Student: The target is a DUF4154 domain-containing protein from Acinetobacter: MVHIFFKKLYRFLWVLPLVYSSNLFAYTSHNIYTTTLSILSYVKWNTTTPNLCVVDNAAVANQFQQVSKQLKYPYVISSIKLESFTSNNCSAIFFSHTPIATQQQFLNRYSILSFSMNNKDCELGSAFCLVSKLNGDTSFKINLDALTRARVHVDPRVLLLAKNVENDE

The starting design is an 80-residue minibinder: SKTIGGVELSDNVDTENSAVKVLLKWDRWDAKYDPNLGLRLTKLADKIYRLDISDKSRPDEPPDIVIFEFSDSIVITADD

Co-folded model of the target and the binder:
Amino acid sequence: MVHIFFKKLYRFLWVLPLVYSSNLFAYTSHNIYTTTLSILSYVKWNTTTPNLCVVDNAAVANQFQQVSKQLKYPYVISSIKLESFTSNNCSAIFFSHTPIATQQQFLNRYSILSFSMNNKDCELGSAFCLVSKLNGDTSFKINLDALTRARVHVDPRVLLLAKNVENDE
Amino acid sequence: SKTIGGVELSDNVDTENSAVKVLLKWDRWDAKYDPNLGLRLTKLADKIYRLDISDKSRPDEPPDIVIFEFSDSIVITADD
């Protein structure tokens, strides 16, 4: 006599432990580099490897490259002299110490998404102006007229980055 | 209320304000790009605005809210 036993269907839920990554710690840091790279992620790029061109500051370009690699962003980061700029090589431009009048003159000639860390008023020149807060976090201002001239599509949800970077004003 | 460029405007928003005009140009670019994006602009006070950002595919979820000031005619500060 042979009894056929039904194989019981057992479910083995493979519970993977949640591993905190260095990415989680990086997302709690809202410095100039993480803020700029986050803003770039709200842009619809026509390339899979957008190039951020940093004007006349190799140290800032190196910091962007290091943070971009750590956070696994797809960006190419270049250090350029402003005189060597070509629109084919840059998807966005970053000004660290370039005089504001020079930024304005350049951006009157070229349609490119622009960032500045030395233009706190943001009334002339760059589309995104990064502002360091007293608590060490970074906020930003948007010049909408400059953004319109850059002719890129930016998701207005970019404004929610400021919601996540509150200060005690 | 009325809708311009895919942005819903409360009745007290002055559509002839230069900064409002620039903001509405921004939305038309993104509204064409994301049909589920809902935007509502409300004027809270002189130079103080509220932007409600919603996902039309999830109508039961409350919008995300940004409150900002126009510093001068054309600059939006995302920081209050």

Where do they meet?

Tutor: The binder's first helix sets Trp26 against the target's Leu144, Leu147, Pro156 and Leu159. Its sixth strand makes backbone hydrogen bonds to target Ile142 and Leu144, with salt bridges around this greasy patch. The structures are modeled, so every effect on binding is a prediction rather than a measurement.

Student: True or false: relative to the start, V66W would favor binding.

Tutor: False; it is predicted to disfavor binding strongly. Binder Val66 rests on target Leu159 and Leu160, whereas tryptophan yields no reliable complex, perhaps for lack of room. The start remains the incumbent, our best design so far.

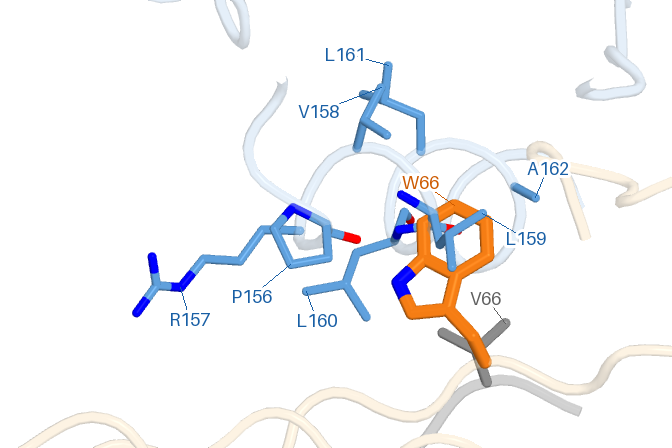
V66W laid onto the earlier pose, with the old side chain gray, the new one orange, and target residues including Leu159 and Leu160 blue. Dashes in these pictures mark polar contacts in a single prediction; the text follows the consensus of the predictions, so the two can differ.

Student: If we make S54R, do we lose affinity?

Tutor: No, predicted affinity is kept. Binder Ser54 only grazes target Arg157, and arginine finds no lasting partner. Without a gain, the change is not adopted.

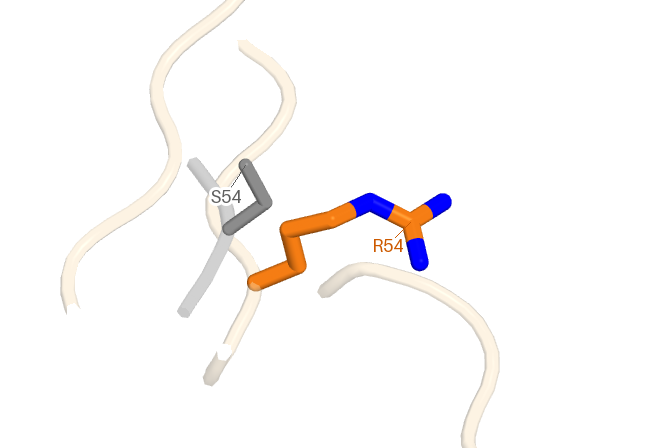
S54R, with no target residue near enough to draw.

Student: How does D34S alter the interaction?

Tutor: The modeled interaction is about unaltered. Binder Asp34, in a loop, forms a salt bridge with target Arg157 but lies near Asp155. Serine merely brushes target Lys44, so losing an attraction and a repulsion may balance out. The incumbent stays.

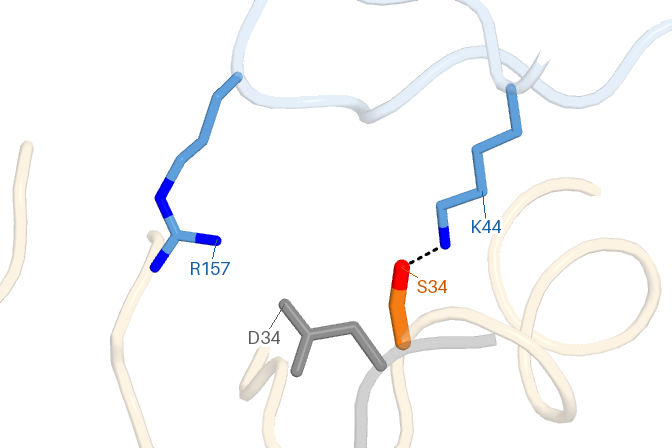
D34S with target Lys44 and Arg157.

Student: True or false: D64W+I76V would favor binding.

Tutor: False; predicted binding is far worse. Binder Asp64 touches target Leu160 and pairs with Lys163, while binder Ile76 bonds to target Ile142's backbone and leans on Leu144. This candidate has no dependable placement, and neither change can be blamed alone.

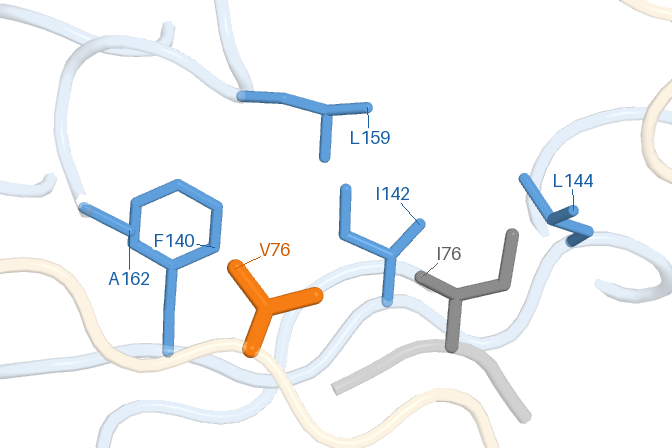
I76V laid onto the earlier pose, with target Ile142, Leu144 and Leu159.

Student: Do we lose affinity with V66Y?

Tutor: Yes, computed affinity falls sharply. Valine's fit against target Leu159 and Leu160 again gives way to an uncertain complex, suggesting that aromatic rings are too bulky here.

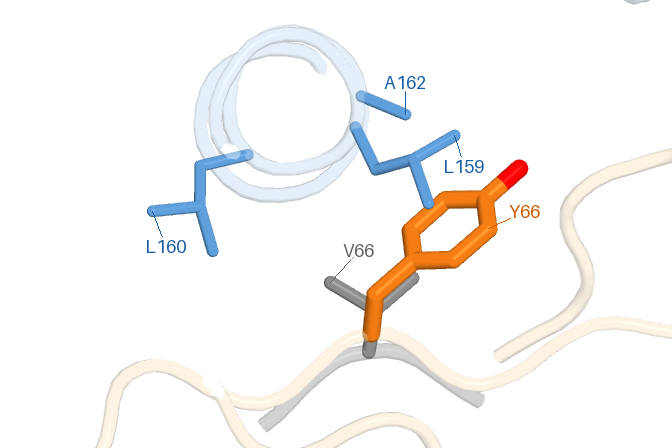
V66Y laid onto the earlier pose, with target Leu159, Leu160 and Ala162.

Student: State how I76R alters the interaction.

Tutor: Its predicted strength stays about level. Arginine gives up isoleucine's contacts with target Ile142 and Leu144 and sits near the like-charged Lys141. The binder shifts, and its Ser73 replaces Ile74 in bonding to target Leu144's backbone, which may compensate. We keep the start.

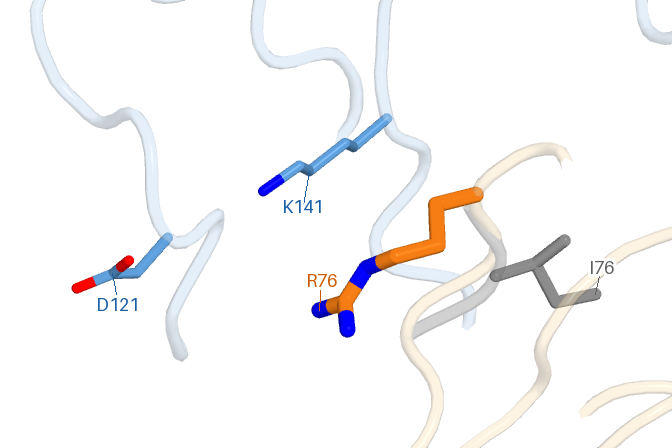
I76R with target Asp121 and Lys141, the old binder laid onto the new pose.

Student: True or false: S54Y+V75F would favor binding.

Tutor: False; expected binding is roughly unaffected. Binder Tyr54 has no stable contact. Binder Val75 lies against target Cys122, Glu123 and Lys141, whereas Phe75 meets Ile142, Leu144 and Leu159 and takes over the backbone bond to Ile142. The strand seems to slip by one residue without benefit, so the incumbent stands.

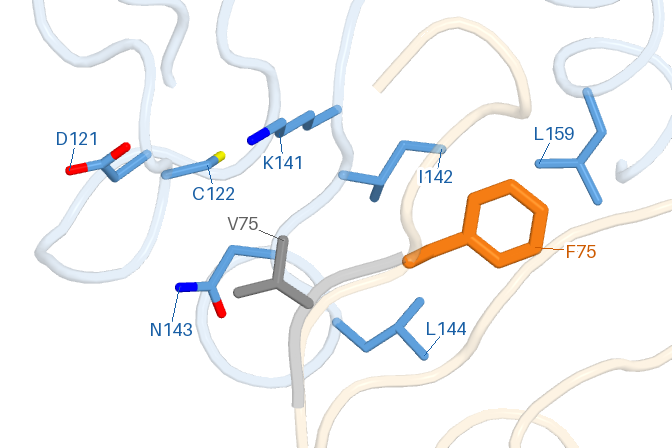
V75F with target Cys122, Lys141, Ile142, Leu144 and Leu159.

Student: If we make V22F, does affinity drop?

Tutor: No, modeled affinity holds about steady. On the binder's helix, Val22 touches target Leu144, and phenylalanine also reaches Asp145. However, binder Leu23 leaves Leu144 and the strand's hydrogen bonds rearrange, possibly offsetting that addition. The change is set aside.

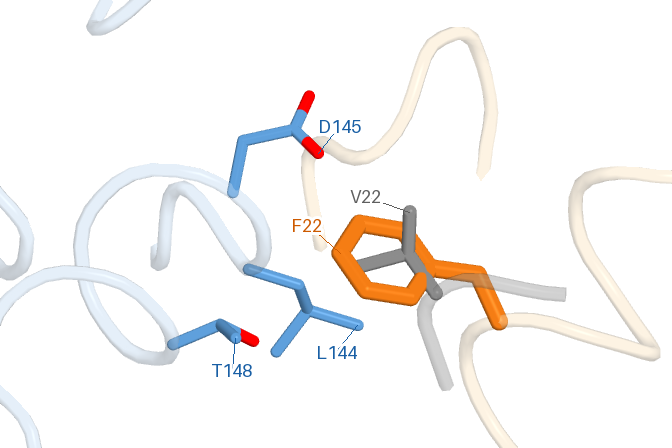
V22F with target Leu144, Asp145 and Thr148.

Student: What does V22R do to the interaction?

Tutor: It is predicted to enhance it. Binder Arg22 still touches target Leu144 and adds a salt bridge to Asp145. Phenylalanine reaches both without a gain, so the charge probably matters. Although binder Asp79 loses its bridge to target Lys133, this candidate becomes the incumbent.

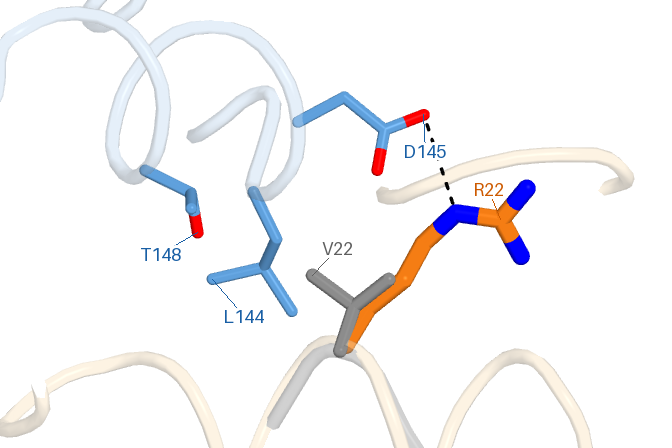
V22R with target Leu144, Asp145 and Thr148.

Student: True or false: relative to that incumbent, D34Y would favor binding.

Tutor: False; computed binding is much weaker. Binder Asp34's bridge to target Arg157 goes, and the binder moves so that its Tyr34 meets target Leu144 while its Arg22 loses that contact. Serine is tolerated in the starting design, so the ring and the repositioning are likelier causes than the missing charge.

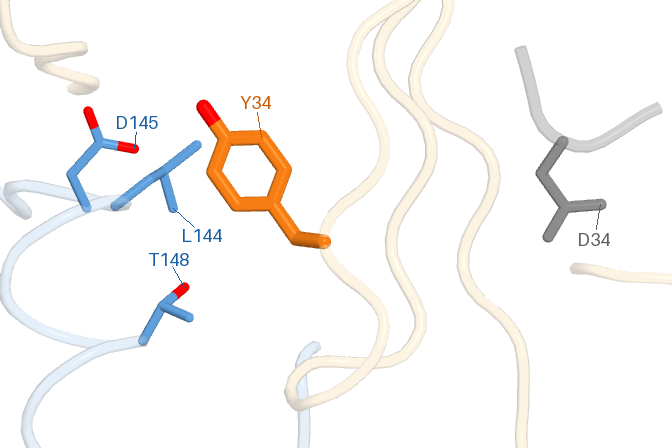
D34Y with target Leu144, Asp145 and Thr148, the old binder laid onto the new pose.

Student: Would I53S+V66L cost us affinity?

Tutor: Yes, predicted affinity falls steeply. Binder Ile53 and Val66 together cover target Arg157, Leu159 and Leu160. In the shifted complex, Ser53 just skims target Lys163 and Leu66 has no steady partner. Lost hydrophobic packing is a plausible cause, but the two changes cannot be separated.

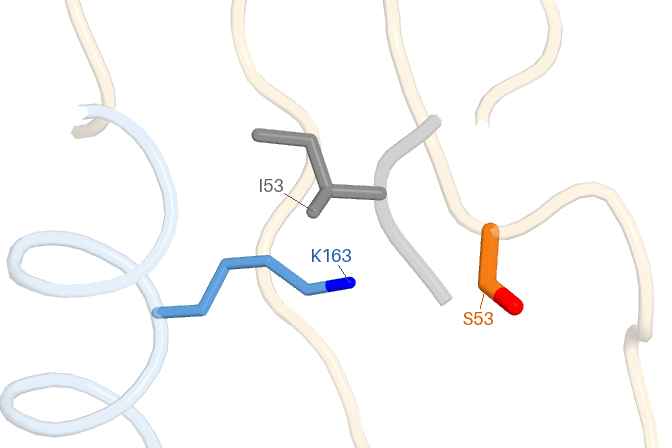
I53S with target Lys163, the old binder laid onto the new pose.

Student: State how I74A alters the interaction.

Tutor: The modeled interaction is enhanced. In the incumbent, binder Ile74 lies against target Asn143 and Asp145; alanine instead makes a backbone hydrogen bond to Leu144. Farther along, binder Ala78 bonds to target Phe140's backbone, and binder Asp79 regains target Lys133. A smaller side chain may let the strand settle. I74A is carried forward with V22R.

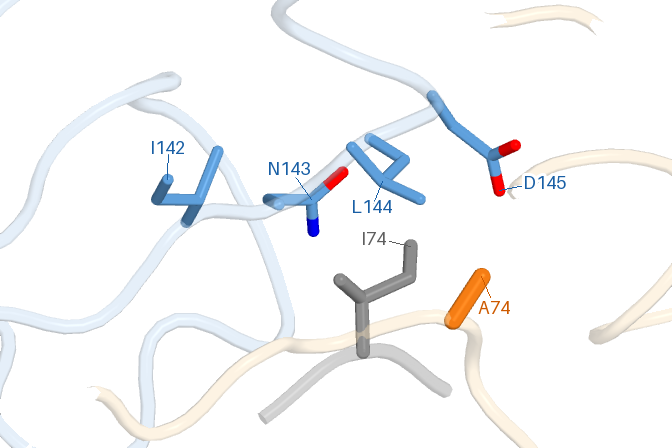
I74A with target Asn143, Leu144 and Asp145.

Student: True or false: I76F would favor binding.

Tutor: False; it is expected to weaken binding greatly. Binder Phe76 keeps the backbone bond to target Ile142, but presses on Ile142 and Leu159 instead of Leu144. Binder Trp26 loses target Pro156, Val158 and Leu159. The rigid ring may displace that tryptophan, whereas flexible arginine can turn elsewhere.

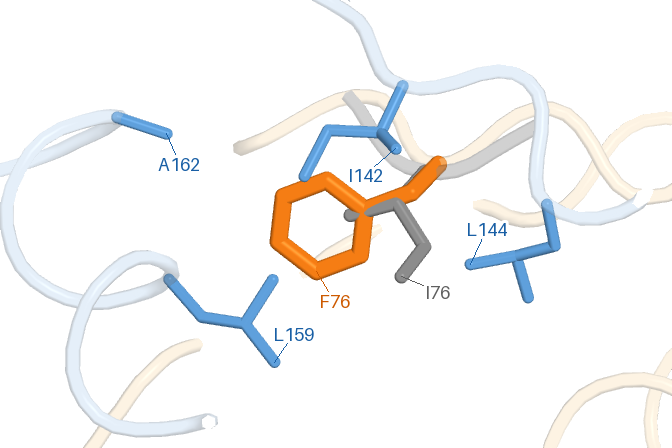
I76F with target Ile142, Leu144 and Leu159.

Student: If we make F70L, do we lose affinity?

Tutor: No, we are predicted to gain it. Binder Phe70 rests on target Leu144, which leucine hardly reaches, and binder Ala78 loses its backbone bond to target Phe140. These contacts do not explain the gain. F70L joins the incumbent.

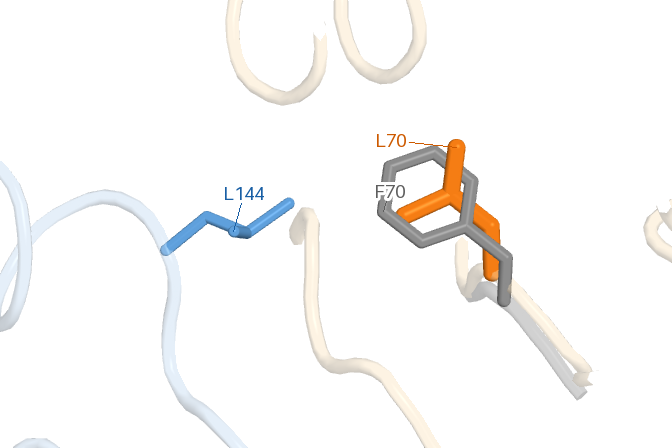
F70L with target Leu144.

Student: How does D27L+D30E alter the interaction?

Tutor: The computed interaction is enhanced. Binder Asp27 hydrogen-bonds to target His153, while Leu27 sits on Pro156. Binder Asp30 has no steady contact, but the longer Glu30 hydrogen-bonds to target His153 and the backbone of Val154. Binder Trp26 gives up its own bond to Val154, and binder Trp29 gains target Arg151 and Val152. The helix seems better matched to this stretch, though neither change earns the credit alone. Both are kept.

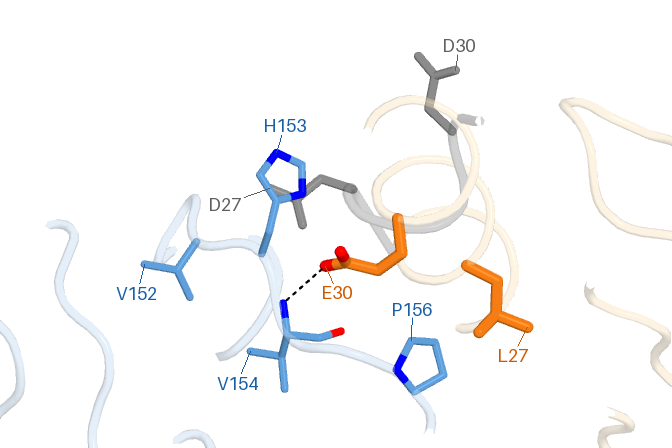
D27L+D30E with target His153, Val154 and Pro156, the old binder laid onto the new pose.

Student: Which design is best overall?

Tutor: V22R+D27L+D30E+F70L+I74A, which has a confidently modeled interface and is predicted to bind far better than the start: SKTIGGVELSDNVDTENSAVKRLLKWLRWEAKYDPNLGLRLTKLADKIYRLDISDKSRPDEPPDIVIFELSDSAVITADD

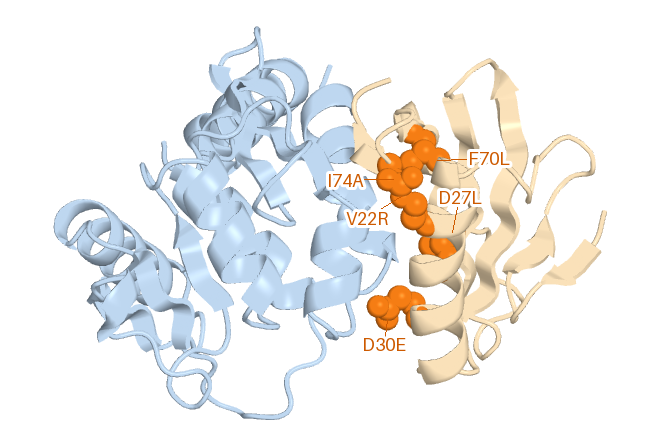
The final complex, with the target pale blue, the binder pale orange, and side chains that differ from the start as orange spheres.

Student: So what does this target want from a binder?

Tutor: The predictions favor a hydrophobic center, with binder Trp26, Val66 and Ile76 covering the target's Leu144, Pro156 and Leu159. Beside it, they favor a strand paired with the backbone of target Ile142 and Leu144, a small residue at binder position 74, and leucine over phenylalanine at 70. On the helix, they prefer arginine at 22 facing target Asp145, and Leu27 together with Glu30 against target Pro156 and His153.

They disfavor aromatic rings at binder positions 34, 66 and 76, and the pairs D64W+I76V and I53S+V66L. Extra bulk often coincides with a disturbed interface, so the modeled preference is for side chains that suit their partners while preserving the central packing.